The target is a cytochrome c domain-containing protein from Pseudomonadota.

Target sequence: MSRVSAARRGRFARLGAVMAIAVVAGLGATSSAHAAAGPLAQAIADGKHMFIHDTFGGRGMTCESCHRAAGMGPTVVHGRHFPSLANAAAIFPRYNPRAHKVITLEDQIRGCVARGLGGKPPAGGSKAMADMVAYLTSLSQGKPIAMGAKPR

Starting minibinder sequence: MSEEKVEVTEENKKLMDELFDLAQFLAIARRDGSLTEEEFNKYKAALEKKQERIAKMPLEEKVEFHKRLSELSKDYDPEKLVKFIAKYV

Co-folded model of the target and the binder:
Amino acid sequence: MSRVSAARRGRFARLGAVMAIAVVAGLGATSSAHAAAGPLAQAIADGKHMFIHDTFGGRGMTCESCHRAAGMGPTVVHGRHFPSLANAAAIFPRYNPRAHKVITLEDQIRGCVARGLGGKPPAGGSKAMADMVAYLTSLSQGKPIAMGAKPR
Amino acid sequence: MSEEKVEVTEENKKLMDELFDLAQFLAIARRDGSLTEEEFNKYKAALEKKQERIAKMPLEEKVEFHKRLSELSKDYDPEKLVKFIAKYV
């Protein structure tokens, strides 16, 4: 990056041309996979942004106001326990024994936004909902699953 | 513009559908008391094994799983589901 700060010579900026050298513009190193955020990576980033910053039109709190550390740690806020979300996506679909029904990750997101934040939940099928699903799912990579597990 | 969507294999779609159906079956069985505790725990363990298989999928497929669950739940009919599940167990 900085070593090619003489970027005014864009053609040599193909220095990623490591060997791949591609002196030629538009050469072998045209893969933007390295720098390009694919659609999933963008959805995760947008979901994280909403998790931290969006109040959903509610009472002025965000998901991270309670689920601190971008969702990764358990926390106590005003005497209430909020579990780590690192396992959250991995336990859905989840049987709710009191309601005698299964709920999905999207149902949980709607409930937390409506009841937790006093906000308007994202519509099913919306980009906002898909982004939140993508973000929360990204937190659960590699986590073991137990049906009906509760955070402590 | 094409979404670079990872196509979920038919095998993985079947796993996702089976997991949803089994979860719904267990919810109904608990509501109705139609299974002994031993039977319930057997099917619950089977559900958990399927969830472990989902958890090991690439991230793109796990995201599609949650999208698929939401689609499946839109047409939820517990009585049809109970009849359907009989062929998975």

All structures and outcomes described here are computed predictions, and none has been tested by experiment.

The first mutant, R31L+L59D, is predicted to bind far more weakly than the starting design. Originally, binder Arg31 in helix 1 rests against target His100, while binder Leu59 in helix 3 sits among target Leu40, Thr137, Ser138 and Gln141. The mutant cannot be placed reliably on the target. Putting a charge where leucine packed is a plausible cause, though the effects of the two changes cannot be separated.

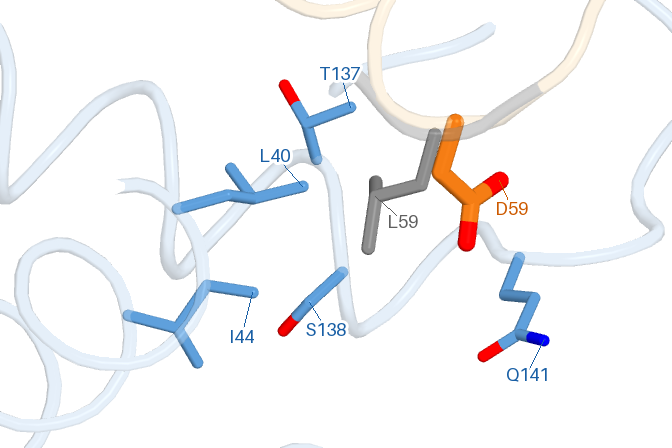
L59D beside target Leu40, Ile44, Thr137, Ser138 and Gln141, with the old side chain gray, the new one orange and target residues blue. Throughout, dashed lines are the polar contacts of just the one model drawn; some don't hold up in repeat predictions, and the text doesn't count them.

L19Y+E52H+H66L is predicted to destabilize the complex greatly. In the starting design, His66 of helix 3 hydrogen-bonds to the backbone of target Ala89 and packs against target Leu105, Val133 and Thr137. Binder Leu19 meets target Pro93, and binder Glu52 only grazes target Ile145. The new contacts are uncertain, but a leucine side chain cannot supply histidine's hydrogen bond, which may contribute to the loss.

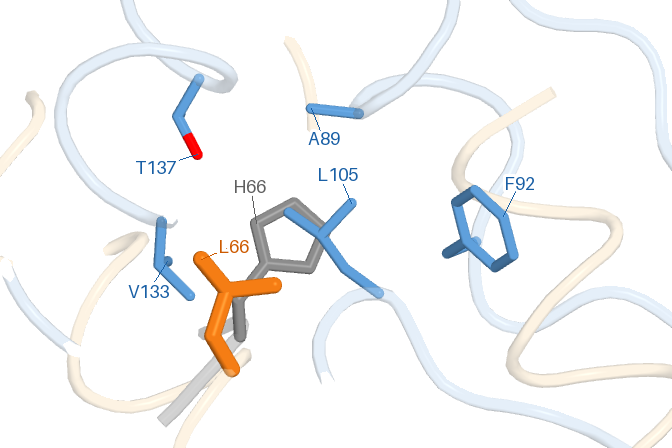
H66L, laid onto the earlier design's pose, with target Ala89, Phe92, Leu105, Val133 and Thr137.

Weaker binding is predicted for L19F+R30N+K67E. It enlarges the binder residue on target Pro93, shortens the arginine lying against target Tyr95, and reverses a charge at the edge of target Ala130. No dependable arrangement of the complex emerges, so the contacts cannot show which change does the harm.

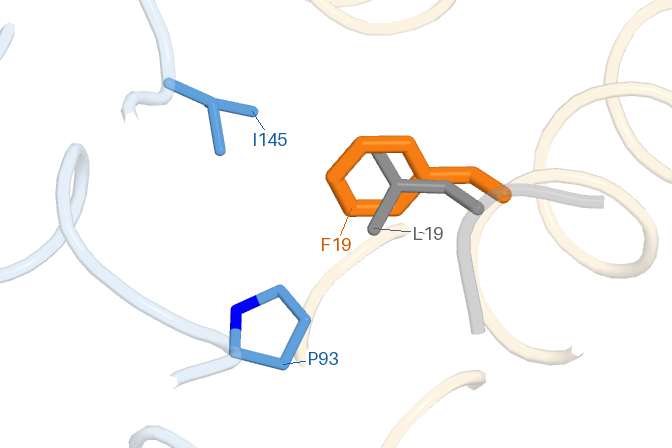
L19F with target Pro93 and Ile145.

The mutant E48Y+L59E+H66W is predicted to weaken binding sharply. Binder Glu48, in helix 2, originally contacts target Met147, and how the mutant would sit is unresolved. A carboxylate again replaces binder Leu59, and tryptophan may be too bulky for the site that holds binder His66. Both positions look sensitive, although neither has been changed alone. The starting design remains the best design so far.

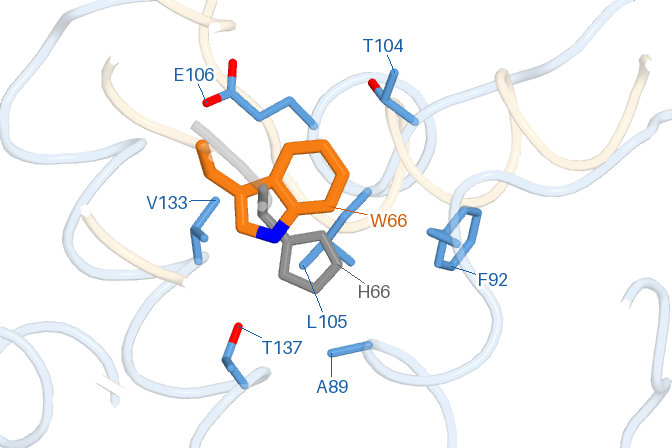
H66W, laid onto the earlier design's pose, with target Ala89, Phe92, Thr104, Leu105, Glu106, Val133 and Thr137.

With K5F+A55N, the binder is predicted to bind much more tightly. Lys5, in the binder's N-terminal loop, has no lasting contact, whereas Phe5 lies against target Pro39, Leu40 and Ala43. Binder position 55 only brushes target Lys143 and Ile145, before and after. As the binder shifts, its Ser2 gains a backbone-to-backbone hydrogen bond with target Gly125, and its His66 trades target Val133 for Phe92. Covering a nonpolar patch with an aromatic ring is a likely benefit, though the gain belongs to the pair. Both changes are carried forward.

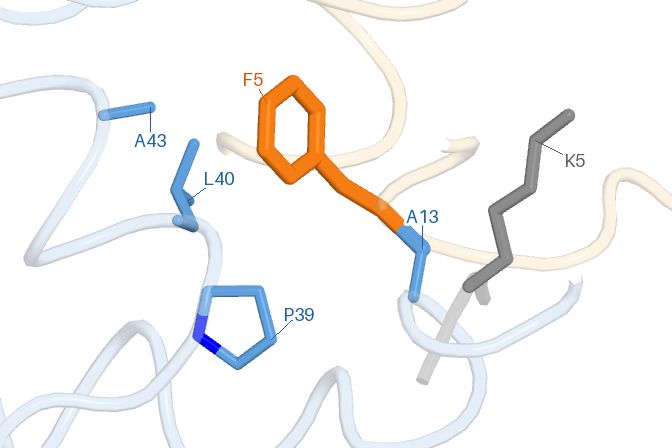
K5F, with the old binder laid onto the new pose, near target Ala13, Pro39, Leu40 and Ala43.

L47P+K62I+S70E is predicted to destabilize this new complex severely. Binder Ser70 had hydrogen-bonded to target Glu106. Glutamate there gains a hydrogen bond to target Thr104 and a salt bridge with target Arg110, but brings its negative charge close to target Glu106 and Asp107. Binder Pro47 largely gives up leucine's contact with target Met147, while binder Ile62 settles against target Thr137. The binder moves and loses its bond to target Gly125. Charge repulsion and a proline within helix 2 may together outweigh the new contacts.

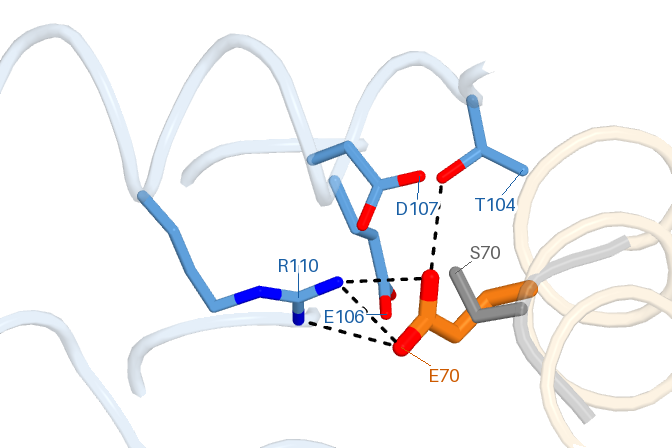
S70E with target Thr104, Glu106, Asp107 and Arg110.

R31K leaves predicted binding about the same. Where the binder's arginine packed against target His100, lysine only skims that residue and target Tyr95, and a shift in position removes the bond to target Gly125. The arginine contact therefore seems to contribute little. The change is not kept.

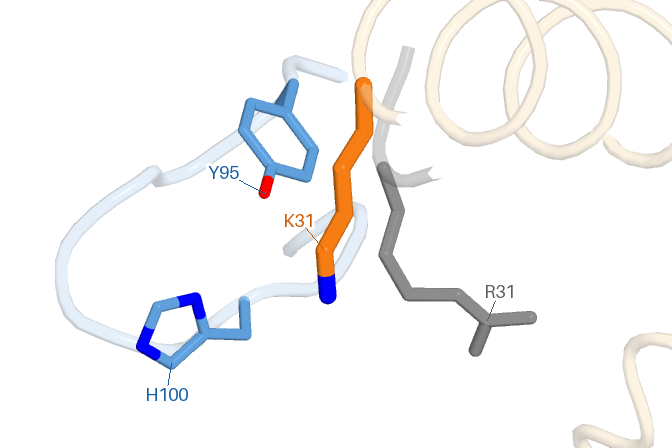
R31K with target Tyr95 and His100.

For E7K, the predicted stability of the complex is essentially unchanged. Neither glutamate nor lysine at this binder loop position makes a persistent contact with the target, which probably explains why even a charge reversal is tolerated. The binder keeps Glu7.

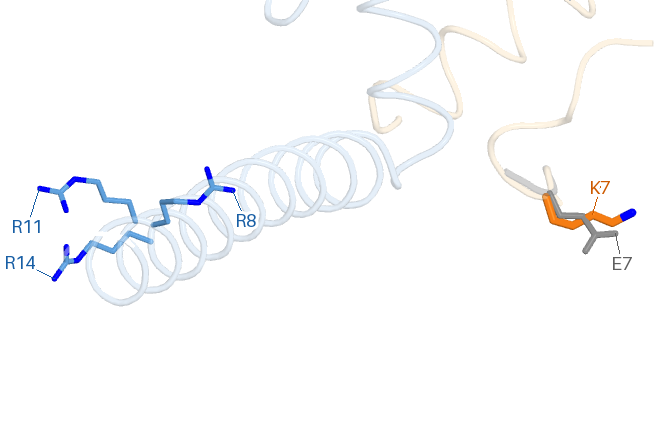
E7K with target Arg8, Arg11 and Arg14.

A23F is predicted to strengthen binding. In the best design so far, Ala23 of helix 1 scarcely reaches target Val102 and Met147. Phenylalanine packs against both, and against target Pro93 and Arg94, apparently filling a largely nonpolar space that a methyl group leaves open. The binder also resettles: its Asn55 hydrogen-bonds to the backbone of target Ile145 and its Ser70 to target Thr104, while its Leu19 leaves target Pro93. The change is carried forward.

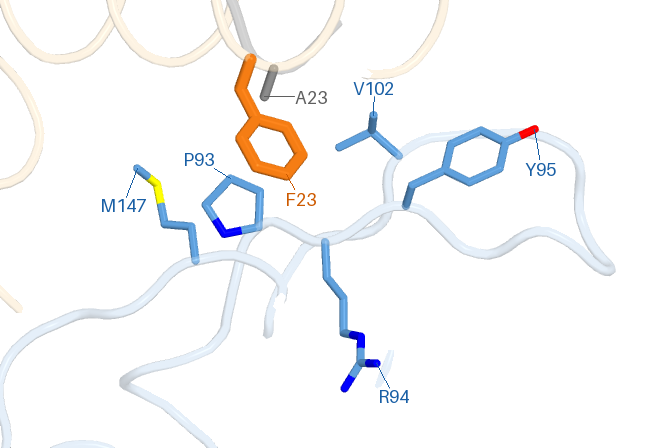
A23F with target Pro93, Arg94, Tyr95, Val102 and Met147.

The mutant F23M+Q24D+H66G is predicted to bind much more weakly, and its position on the target is uncertain. It replaces the newly added ring with a flexible chain and puts a charge where binder Gln24 met target Val102. Glycine also removes the histidine side chain that engaged target Ala89, Phe92 and Leu105, and may loosen helix 3. Any of these could matter, so methionine itself cannot be judged.

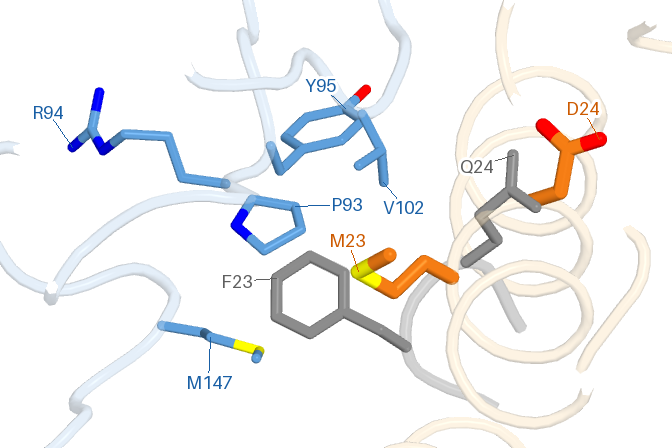
F23M and Q24D with target Pro93, Arg94, Tyr95, Val102 and Met147.

V63L+S73D, both in helix 3, is predicted to weaken binding. Binder Leu63 keeps valine's contacts with target Ala134 and Thr137 and adds target Val133. Binder Ser73 lightly touched target Thr104 and Asp107, whereas aspartate holds no contact. Elsewhere, binder Arg31 gains target Tyr95, but the bond to target Gly125 is lost, as is the packing of binder Ile54 against target Ile145. Extra bulk against the target helix, or an acid near target Asp107, could be responsible.

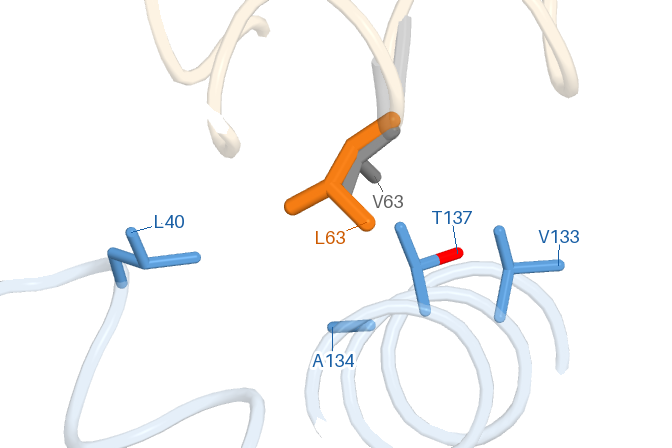
V63L with target Leu40, Val133, Ala134 and Thr137.

V63T has little effect on predicted binding. Threonine retains target Ala134 and exchanges target Thr137 for Leu40 and Val133, while binder Phe5 extends to target Ala130. Threonine resembles valine in size and branching, so shape may count for more here than a wholly nonpolar surface. Valine is retained.

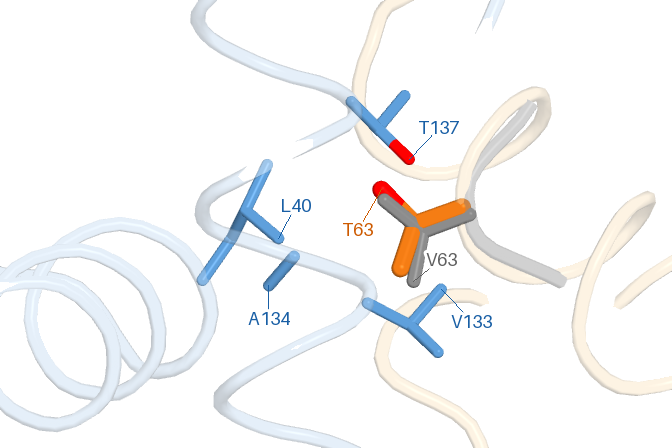
V63T with target Leu40, Val133, Ala134 and Thr137.

A45K+F65Q is predicted to bind about as tightly as the best design so far. Binder position 45, in helix 2, engages the target in neither form. In helix 3, the marginal contact of binder Phe65 with target Phe92 and Pro93 gives way to an equally faint one with target Met147. Packing gains and losses elsewhere appear to balance, suggesting that this ring is dispensable. The mutant is set aside.

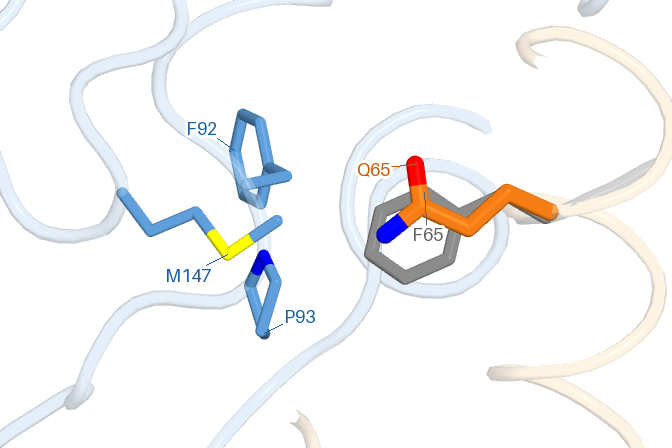
F65Q with target Phe92, Pro93 and Met147.

The single change K62A is predicted to destabilize the complex. Binder Lys62, in helix 3, lies against target Ile145, while alanine meets target Gln141 instead. The binder shifts, and although its Leu59 also gains target Gln141, its Phe20, Ile54 and Glu60 lose target Thr104, Ile145 and Leu40, respectively. Lysine's long hydrocarbon stem may serve as a packing surface that helps hold the binder in place.

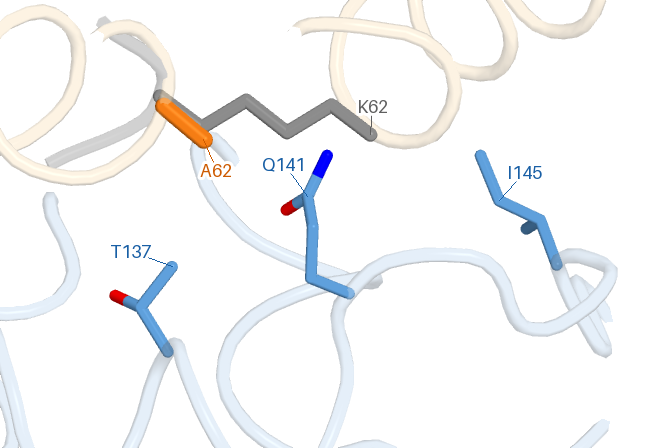
K62A with target Thr137, Gln141 and Ile145.

Tighter binding is predicted for L19A+F23V+F65Q. Binder Ala19 keeps leucine's contact with target Met147, and binder Val23 still covers target Pro93, Val102 and Met147, though no longer Arg94. Binder Gln65 has no stable partner on the target. The binder's Ser2 gains a further hydrogen bond to the backbone of target Gly125, its Met16 reaches target Met147 and its Gln51 reaches target Ala146, while its Phe20, Leu47 and Ile54 give up some packing. Smaller side chains may let helix 1 seat more comfortably. F65Q was part of a neutral mutant earlier, but no change is isolated here, and all three are carried forward.

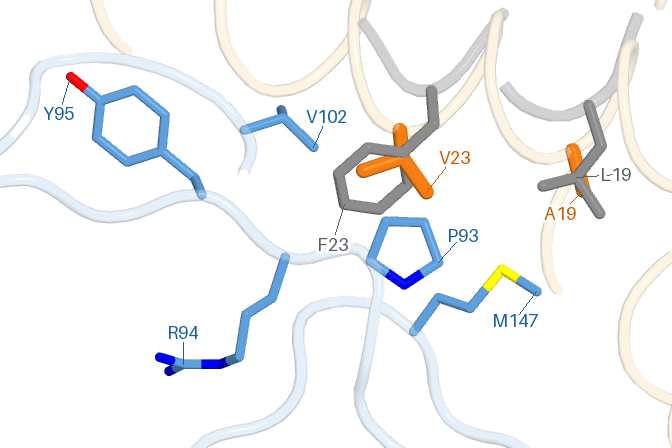
F23V and L19A with target Pro93, Arg94, Tyr95, Val102 and Met147.

Q51W is predicted neither to strengthen nor to weaken binding appreciably. Gln51, in binder helix 2, lies along target Ile145, Ala146 and Met147 and hydrogen-bonds to the backbone of the last. Tryptophan preserves the packing without that bond. Binder Ile54 regains target Ile145, while the newest contacts of binder Ser2 and Met16 disappear. A larger nonpolar surface may offset these losses, but glutamine stays.

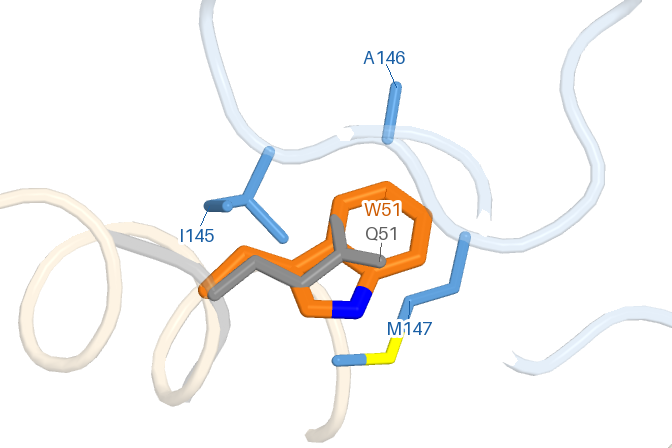
Q51W with target Ile145, Ala146 and Met147.

With L69Q, the complex is predicted to be about equally stable. Both side chains reach from binder helix 3 to target Pro93, suggesting that glutamine's methylene groups can stand in for leucine. The extra hydrogen bond of binder Ser2 lapses, as does the packing of binder Met16 and Lys67, at no evident cost. The change is not adopted.

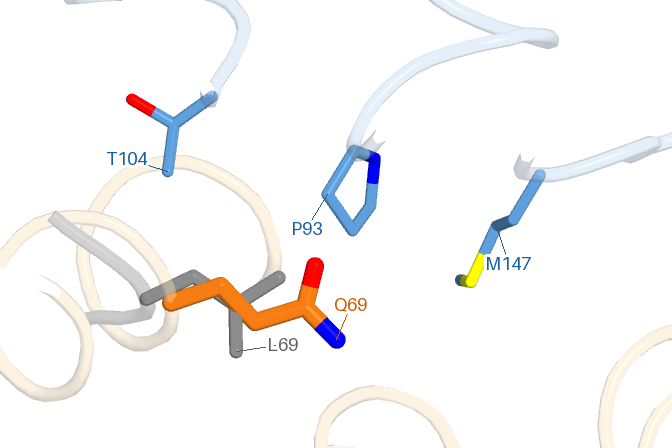
L69Q with target Pro93, Thr104 and Met147.

The best design overall carries K5F+L19A+A23V+A55N+F65Q. It is predicted to bind far more tightly than the starting design, and its interface is modelled with confidence.

Final sequence: MSEEFVEVTEENKKLMDEAFDLVQFLAIARRDGSLTEEEFNKYKAALEKKQERINKMPLEEKVEQHKRLSELSKDYDPEKLVKFIAKYV

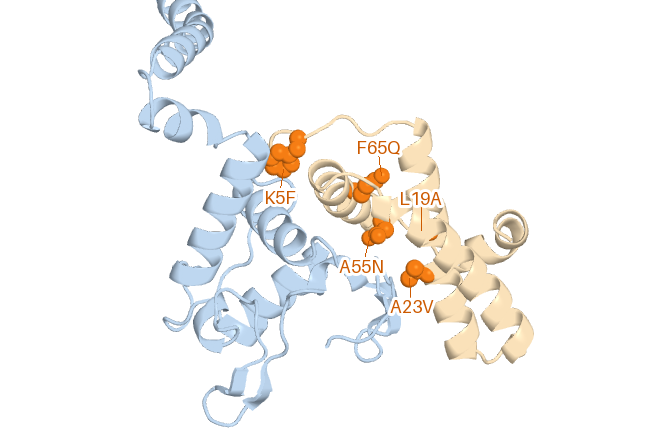
The final complex, with the target pale blue, the binder pale orange and the side chains that differ from the start as orange spheres.

The predictions favor a binder that covers the target's nonpolar patches and hydrogen-bonds to its exposed backbone. Phenylalanine at binder position 5 suits target Pro39, Leu40 and Ala43. At binder position 23, a nonpolar side chain larger than alanine suits target Pro93, Val102 and Met147: phenylalanine helps by itself, and valine does better in company with binder Ala19 and Gln65. The binder's Ser2, Gln51, Asn55 and His66 bond to the backbone of target Gly125, Met147, Ile145 and Ala89, respectively, although tryptophan can replace the glutamine.

Along binder helix 3, the favored designs keep leucine at 59, the long side chain of lysine at 62, a compact valine or threonine at 63, histidine at 66 and a small, neutral serine at 70, beside target Thr104 and Glu106. Binder positions 7, 45, 65 and 69 appear more permissive. The predictions argue against trimming binder Lys62 to alanine. Less certainly, because these changes only came with others, they also discourage replacing binder His66, placing acids at binder positions 24, 59, 70 or 73, putting an aromatic ring at 19, and introducing proline into helix 2.